# Designing a minibinder for a YdeI/OmpD-associated protein

The target is a bacterial protein of the YdeI/OmpD-associated family.

Target sequence: MYPPGLKMVELAKETGTWDALNEVDNLIIPEDLKIAFRDRPNSEVNFQAFPPSVRRGILEWIFNAKRPETRKKRIMETAELAKDNIRANQFR

Starting binder sequence: SPEMRAQLERQKRLLDFMLEEPDDPDVLSSIIFLFENRVEDIIEDAREEAEETEDEEERERIIRDARIFLIMNRKIFREAFIKYLNQ

Predicted starting complex, target first:
Amino acid sequence: MYPPGLKMVELAKETGTWDALNEVDNLIIPEDLKIAFRDRPNSEVNFQAFPPSVRRGILEWIFNAKRPETRKKRIMETAELAKDNIRANQFR
Amino acid sequence: SPEMRAQLERQKRLLDFMLEEPDDPDVLSSIIFLFENRVEDIIEDAREEAEETEDEEERERIIRDARIFLIMNRKIFREAFIKYLNQ
Repeated sequence: MYPPGLKMVELAKETGTWDALNEVDNLIIPEDLKIAFRDRPNSEVNFQAFPPSVRRGILEWIFNAKRPETRKKRIMETAELAKDNIRANQFR
Repeated sequence: SPEMRAQLERQKRLLDFMLEEPDDPDVLSSIIFLFENRVEDIIEDAREEAEETEDEEERERIIRDARIFLIMNRKIFREAFIKYLNQ
């Protein structure tokens, strides 16, 4: 039936462990964000140069997107702004 | 609820990591933006779930739980701001 919010996350994690959710704490860039960086020169280098707290905030913002469309939007915004050395989620 | 409690604990752990980062000039602004984003997400997620729910009593539960979530989320961020000021 309607599972709890974290149970839905756990069900979606069949390919990983609970440790995959710790990726934000360790500043690990998720694969879909890496793909978005690939087509945007300098975007990943610029993102990695942001202070750790900024990177954590952006990654958590992406993680907290409940709907896939929202997550995709946040990933694309992050990568597009990082191309221009602009921090997503801080000028809203 | 157990789900709400787990999300709040994850949030608290993340804030502790951010407060412990040495020489990070953007800790305060990042915590502020993180707070603002959580408030927006909690509200929007609840609005979307309530719109998809036909039962009126269940809609009321969804809204009530969101209010509790916002209150508890505010308490966690307030504690983080106090920790920041005490550093």

Every structure and every statement about binding here comes from a computed prediction of the interface, not from measurement.

## The connecting loop and its two helices

What happens if the binder's aspartate 24 is changed to phenylalanine and arginine 38 to leucine? Asp24, in the loop, hydrogen-bonds to the side chain and backbone of target Ser53. Arg38, on helix 2, rests against target Asn64.

Result: A large predicted loss, with no reliable binding pose. Phenylalanine cannot make aspartate's hydrogen bonds, a plausible cause, though Leu38 may contribute.

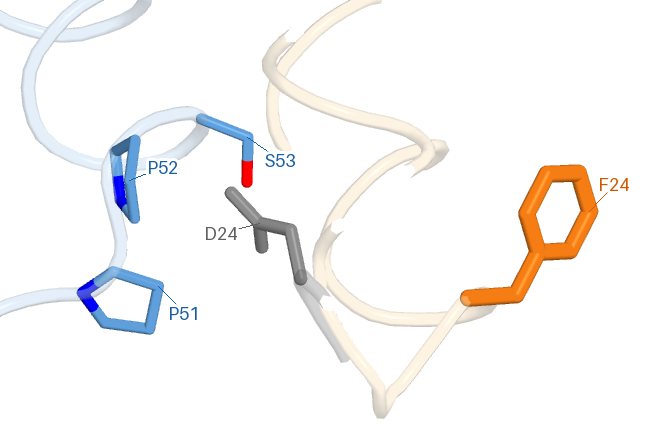
Aspartate 24 to phenylalanine near target Pro51, Pro52 and Ser53, with the old side chain gray, the new one orange and target residues blue. The close-ups each come from a single predicted structure, whose polar contacts are dashed; some don't hold up in repeat predictions, and the text doesn't count them.

How does the binder respond to phenylalanine 33 to histidine and glutamate 52 to glutamine? On helix 2, Phe33 lies against target Gln90 and Glu52 forms a salt bridge with target Arg67.

Result: The modelled interaction gets weaker, and the pose is uncertain. Either a more polar ring or the missing charge could be responsible.

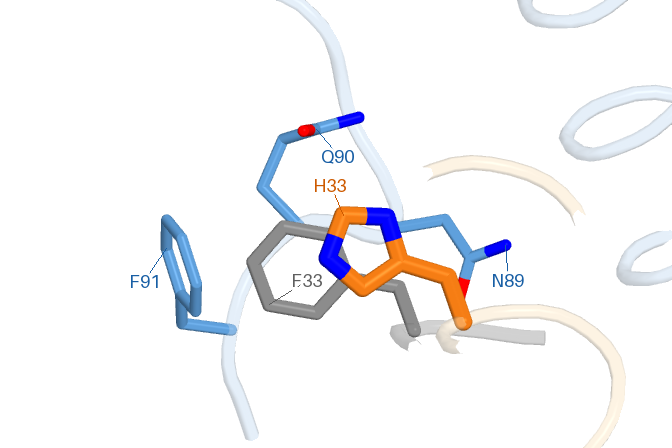
Phenylalanine 33 to histidine near target Asn89, Gln90 and Phe91.

What about arginine 10 to valine and methionine 18 to leucine, on helix 1? Arg10 pairs with target Glu60 and leans on Phe63, while Met18 touches target Ser53.

Result: The candidate is expected to reduce affinity sharply and has no dependable pose. Valine lacks both arginine's charge and its reach, which may explain this.

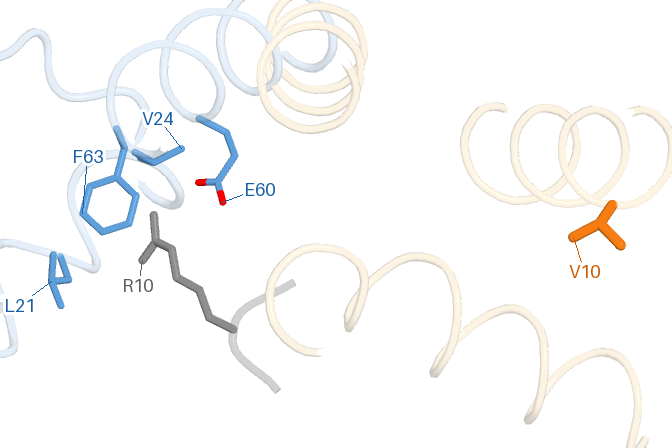
Arginine 10 to valine near target Leu21, Glu60 and Phe63.

What follows from alanine 6 to methionine and arginine 38 to glutamine? Ala6, on helix 1, has no lasting target contact, and Arg38 meets target Asn64.

Result: Predicted affinity is essentially unchanged, so the starting binder remains the best design so far. Met6 reaches target Thr17 and Gln38 hydrogen-bonds to Asn64, but added contacts need not bring a net benefit.

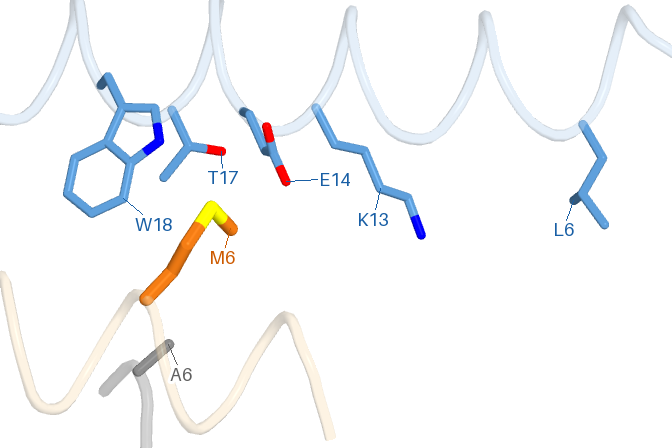
Alanine 6 to methionine near target Glu14, Thr17 and Trp18.

How do glutamate 3 to lysine and aspartate 24 to isoleucine fare? Glu3, early in helix 1, has no steady partner, whereas Asp24 hydrogen-bonds to target Ser53.

Result: They are predicted to destabilize the complex severely, leaving the pose unresolved. A second nonpolar replacement of Asp24 accompanying a loss suggests that its hydrogen bonds matter.

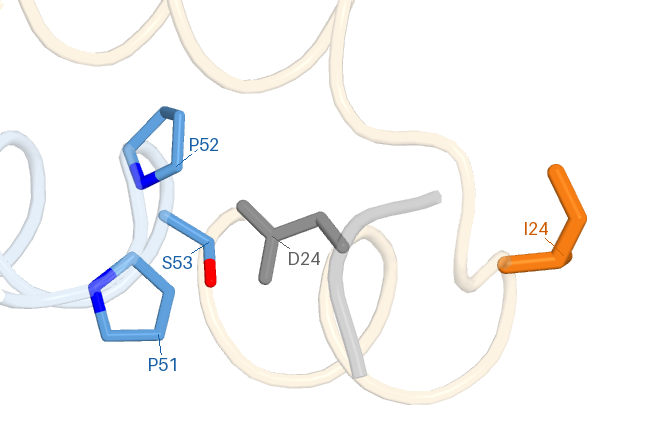
Aspartate 24 to isoleucine near target Pro51, Pro52 and Ser53.

## Around target Arg56 and Arg67

What is the effect of methionine 18 to isoleucine with glutamate 21 to aspartate? Met18 touches target Ser53. Glu21, in the loop, rests on target Pro52 and forms a salt bridge with Arg56.

Result: The modelled interaction gets much weaker, with no trustworthy pose. Aspartate is one carbon shorter and may not reach Arg56, though either substitution could be involved.

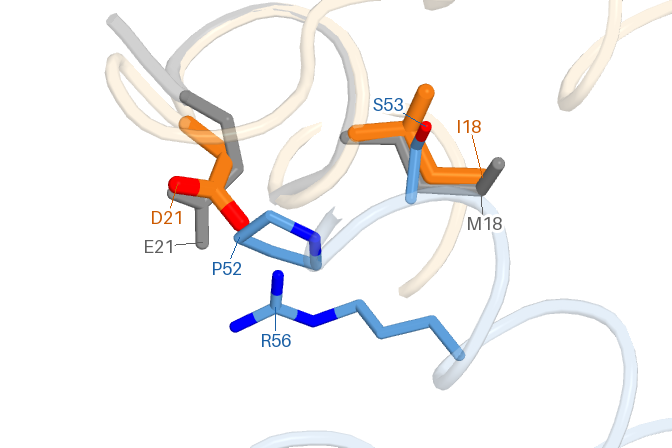
Methionine 18 to isoleucine and glutamate 21 to aspartate near target Pro52, Ser53 and Arg56.

What if phenylalanine 17 goes to isoleucine and glutamate 49 to aspartate? Phe17, on helix 1, lies against target Asp25, and Glu49, on helix 2, only grazes target Lys66.

Result: A predicted gain makes this the best design so far. Ile17 keeps the Asp25 contact and adds Arg56, while Asp49 forms salt bridges with Lys66 and Arg67. Closer packing, a better-placed charge or both may be helping.

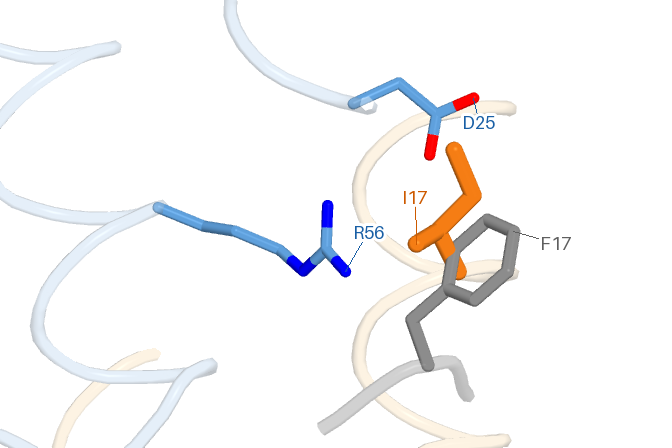
Phenylalanine 17 to isoleucine near target Asp25 and Arg56.

How does the binder fare with glutamine 11 to methionine, methionine 18 to isoleucine and glutamate 48 to leucine? On helix 1, Gln11 brushes target Glu60 and Asn64, and Met18 touches Ser53. On helix 2, Glu48 forms a salt bridge with target Arg67.

Result: The substitutions are predicted to stabilize the complex, and all are carried forward. Met11 settles against Glu60, Ile18 touches Ser53 and Arg56, and Leu48 lies along Arg67 without the salt bridge. The carbon stems of charged residues seem to be useful packing surfaces. Since Ile18 is tolerated here, Asp21 is the likelier cause of the earlier loss.

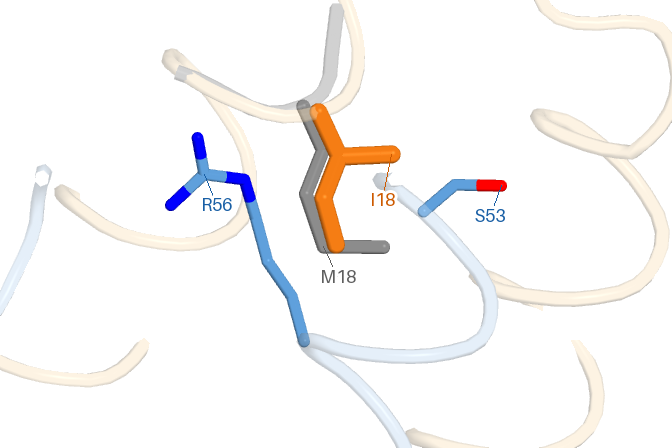
Methionine 18 to isoleucine near target Ser53 and Arg56.

What comes of glutamate 21 to isoleucine and leucine 48 to arginine? Glu21 pairs with target Arg56, and Leu48 rests on target Arg67.

Result: Affinity is expected to fall steeply, and no clear pose emerges. One substitution removes an acid beside an arginine and the other brings two arginines together, so both could be unfavorable.

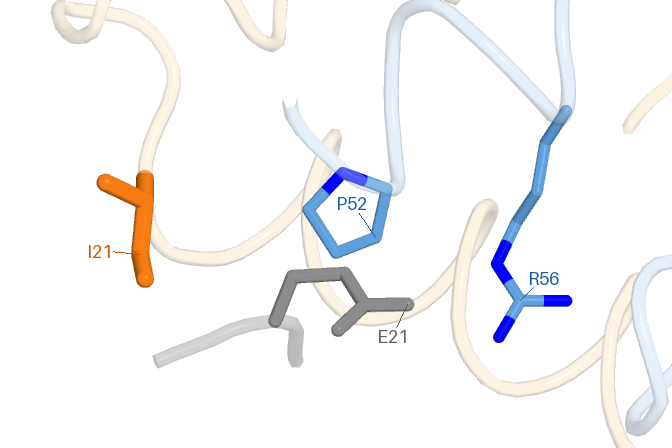
Glutamate 21 to isoleucine near target Pro52 and Arg56.

## Around target Ser53 and Trp61

What do glutamine 7 to serine, serine 30 to threonine and isoleucine 32 to threonine do together? Ser30, on helix 2, hydrogen-bonds to target Ser53. Gln7 and Ile32 have no steady target partners.

Result: The modelled interaction is about as strong as before, and the candidate is set aside. Thr30 bonds to the Ser53 backbone, while Ser7 and Thr32 find no partner. Binder Phe33 and Asn37 gain contacts with target Trp61 but lose others with Gln90 and Asn89, possibly an even trade.

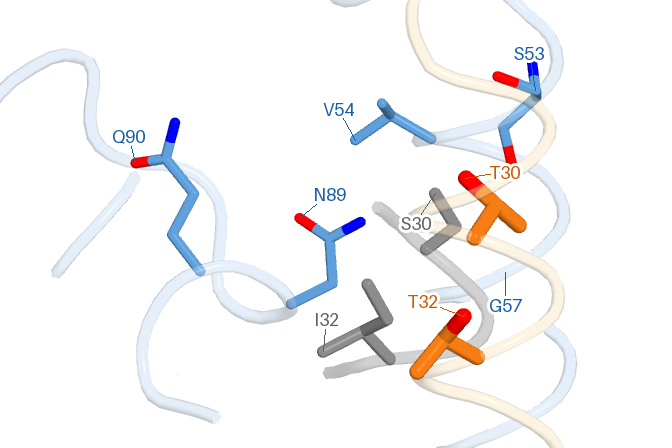
Serine 30 to threonine and isoleucine 32 to threonine near target Ser53, Gly57 and Asn89.

What about glutamate 21 to aspartate, phenylalanine 33 to tryptophan and aspartate 49 to glutamate? Glu21 pairs with target Arg56, Phe33 lies on target Asn89 and Gln90, and Asp49 bridges target Lys66 and Arg67.

Result: The predicted loss is large and the pose undetermined. Asp21 again accompanies a loss, but the bulkier ring and the reversal at position 49 are also suspects.

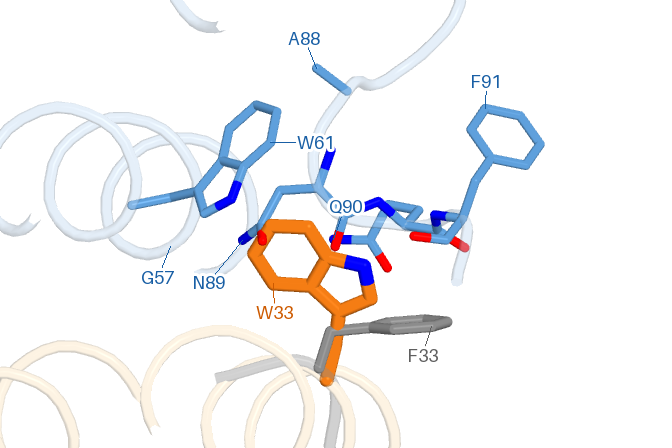
Phenylalanine 33 to tryptophan near target Trp61, Asn89 and Gln90.

How do aspartate 26 to phenylalanine and leucine 48 to aspartate compare with the best design so far? Asp26, in the loop, pairs with target Arg87, touches Val54 and bonds through its backbone to Ser53. Leu48 lies along target Arg67.

Result: They are predicted to destabilize the complex greatly, with no convincing pose. An acid at position 48 was compatible with the starting pose, so suspicion falls more on losing the Arg87 salt bridge.

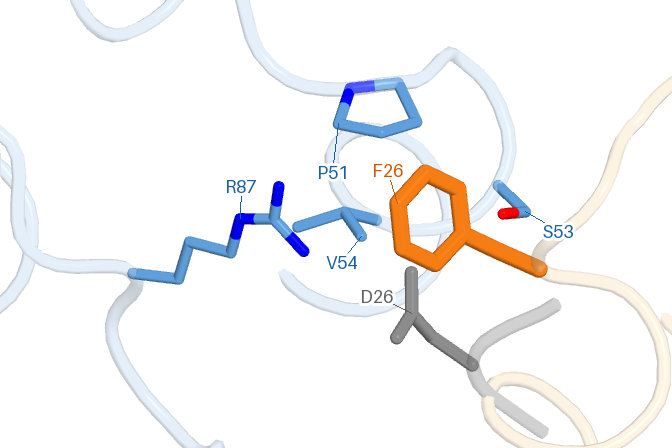
Aspartate 26 to phenylalanine near target Ser53, Val54 and Arg87.

What happens with leucine 14 to aspartate, phenylalanine 33 to tyrosine and aspartate 41 to serine? Leu14, on helix 1, sits against target Arg56 and Glu60. On helix 2, Phe33 touches target Asn89 and Gln90, and Asp41 pairs with Arg74.

Result: The modelled interaction becomes far weaker and cannot be placed reliably. Asp14 would put an acid beside Glu60, and Ser41 cannot form a salt bridge. The effect of Tyr33 cannot be separated from these.

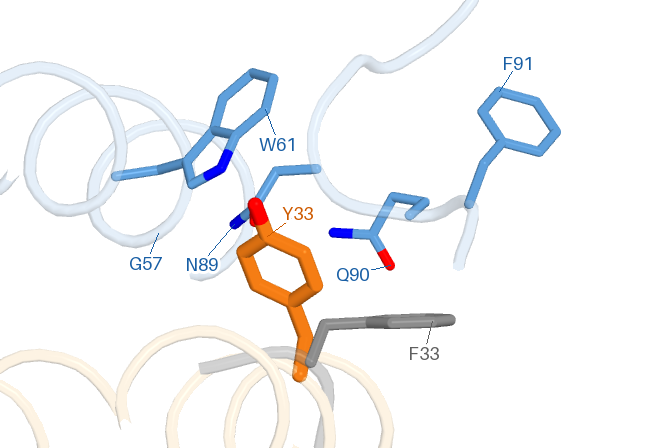
Phenylalanine 33 to tyrosine near target Trp61, Asn89 and Gln90.

What follows from methionine 11 to glutamine, serine 30 to threonine and aspartate 45 to asparagine? Met11 touches target Glu60, Ser30 bonds to target Ser53, and Asp45, on helix 2, rests against target Lys66.

Result: The candidate is expected to reduce affinity greatly and lacks a settled pose. Thr30 was tolerated before, so poorer packing at position 11 or the loss of charge beside Lys66 seems more likely.

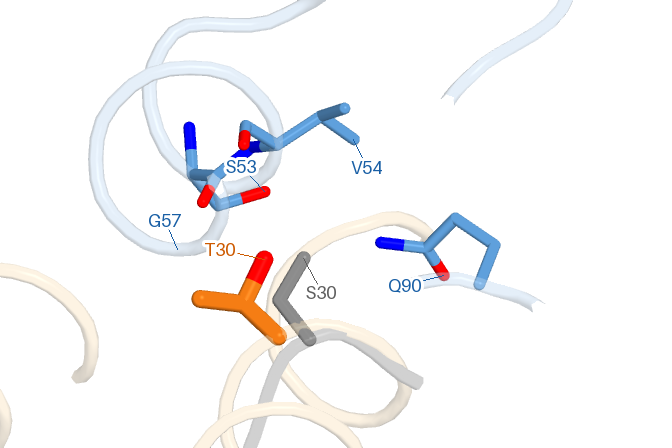
Serine 30 to threonine near target Ser53, Val54 and Gly57.

What if serine 30 to threonine is combined with phenylalanine 69 to histidine? Ser30 bonds to target Ser53, while Phe69, on helix 3, has no steady target contact.

Result: This pair is expected to enhance affinity and becomes the best design so far. Thr30 bonds to the Ser53 backbone. Binder Phe33 again gains contact with target Trp61, and Asn37 switches its hydrogen bond from Asn89 to Trp61. Threonine's methyl group may adjust how helix 2 sits, but His69, though it finds no target partner, could contribute indirectly.

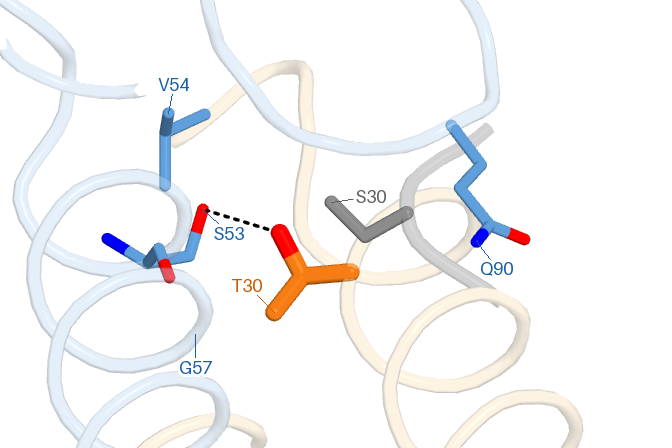
Serine 30 to threonine near target Ser53, Gly57 and Gln90.

## Helix 1 and its neighbors

How do arginine 13 to isoleucine and proline 25 to arginine fare? Arg13, on helix 1, lies against target Leu21, and Pro25, in the loop, just brushes target Pro51.

Result: A large predicted loss, without a credible pose. These modest contacts do not readily explain it. Proline may help hold the shape of the loop between binder Asp24 and Asp26.

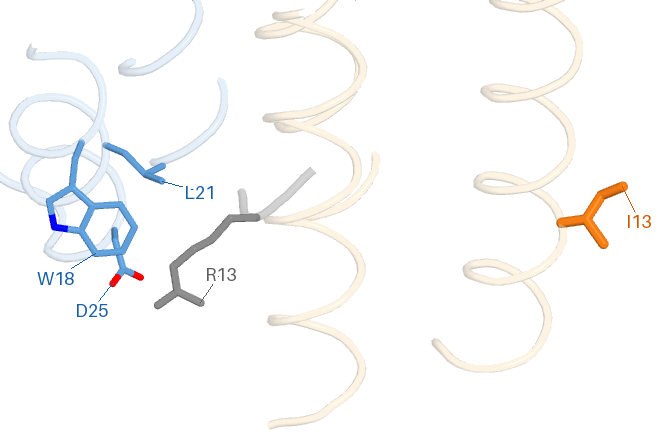
Arginine 13 to isoleucine near target Trp18, Leu21 and Asp25.

What is the effect of arginine 10 to leucine and leucine 14 to valine? Arg10 now pairs with target Glu60, bonds to the Thr17 backbone and lies against Thr17, Ala20, Leu21 and Phe63. Leu14 touches target Arg56 and Glu60.

Result: The substitutions are predicted to destabilize the complex strongly. Leu10 retains only Leu21, while Val14 keeps its partners. This points to the loss of arginine, which offers a long packing surface and a charged tip together.

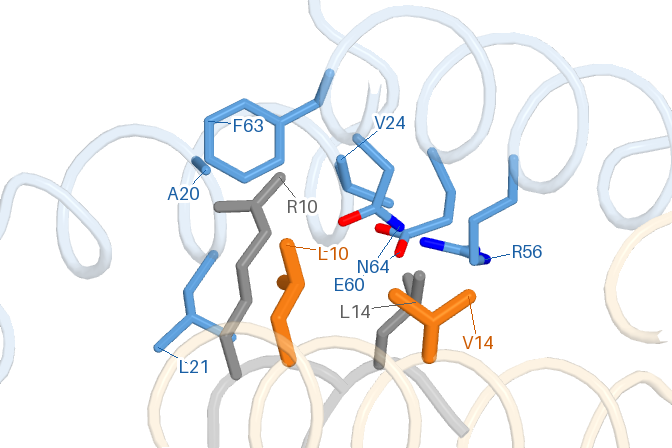
Arginine 10 to leucine and leucine 14 to valine near target Leu21, Arg56, Glu60 and Phe63.

What about leucine 14 to glutamine, aspartate 24 to glutamate and aspartate 45 to leucine? Leu14 sits on target Arg56 and Glu60, Asp24 bonds to target Ser53, and Asp45 touches target Lys66.

Result: The modelled interaction gets much weaker, and the pose is in doubt. Glutamate may be too long for the Ser53 hydrogen bonds, but a polar residue at 14 and an uncharged one at 45 could also be costly.

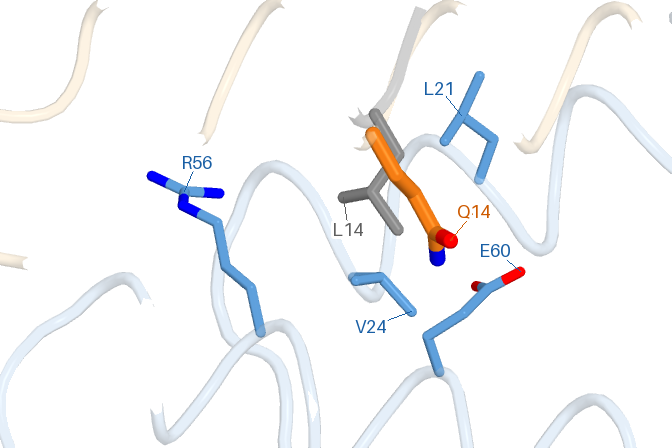
Leucine 14 to glutamine near target Leu21, Arg56 and Glu60.

What comes of arginine 5 to methionine, methionine 11 to tryptophan and threonine 30 to glutamine? Arg5, on helix 1, has no steady partner, Met11 touches target Glu60, and Thr30 bonds to the backbone of target Ser53.

Result: The predicted loss is again large. Neither Met5 nor Trp11 holds a target contact. Gln30 touches Ser53 and Val54 but loses the hydrogen bond. Binder Phe33 loses contact with Trp61 and Asn37 its hydrogen bond there, suggesting that the larger side chains shift helix 2.

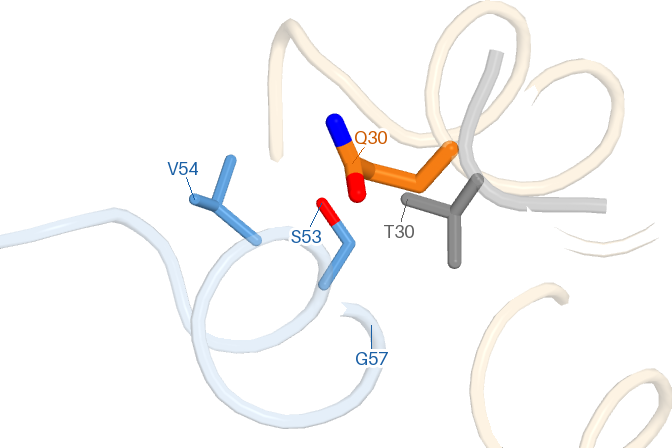
Threonine 30 to glutamine near target Ser53, Val54 and Gly57.

## What this target wants from a binder

The best design overall carries Met11, Ile17, Ile18, Thr30, Leu48, Asp49 and His69. Its modelled interface is confident, and its predicted binding is far stronger than that of the starting binder.

Final binder sequence: SPEMRAQLERMKRLLDIILEEPDDPDVLSTIIFLFENRVEDIIEDARLDAEETEDEEERERIIRDARIHLIMNRKIFREAFIKYLNQ

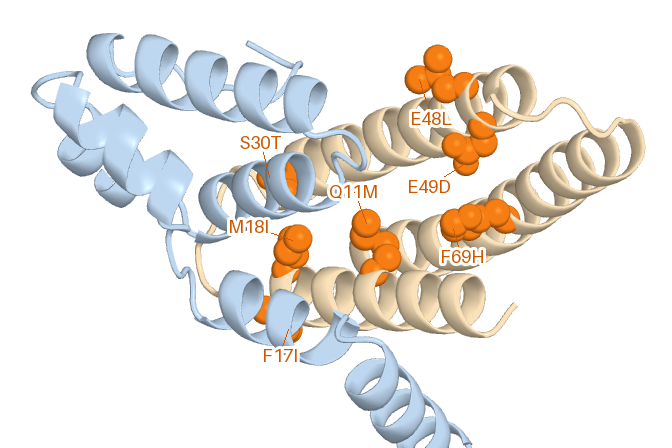
The final complex, with the target pale blue, the binder pale orange and side chains that differ from the start shown as orange spheres.

Because substitutions were always tried in groups, the preferences at single positions are inferences.

On binder helix 1, the predictions favor Arg10, which packs across target Leu21 and Phe63 and pairs with Glu60. They also favor medium-sized hydrophobic residues at 11, 14, 17 and 18, against the stems of target Arg56 and Glu60.

In the binder's loop, they favor acids of particular lengths: Glu21 for target Arg56, Asp24 for Ser53 and Asp26 for Arg87.

On binder helix 2, they favor a small hydroxyl-bearing residue at 30 beside target Ser53, with Phe33 and Asn37 against Trp61. Farther along, Asp41, Asp45, Asp49 and Glu52 face the target's basic Arg74, Lys66 and Arg67, while Leu48 packs against Arg67.

The predictions argue against shorter nonpolar residues at 10, polar residues at 14, other rings at 33, bulk at 11 or 30 and a positive charge at 48. They also disfavor removing or resizing the loop's acids, even when the charge is kept.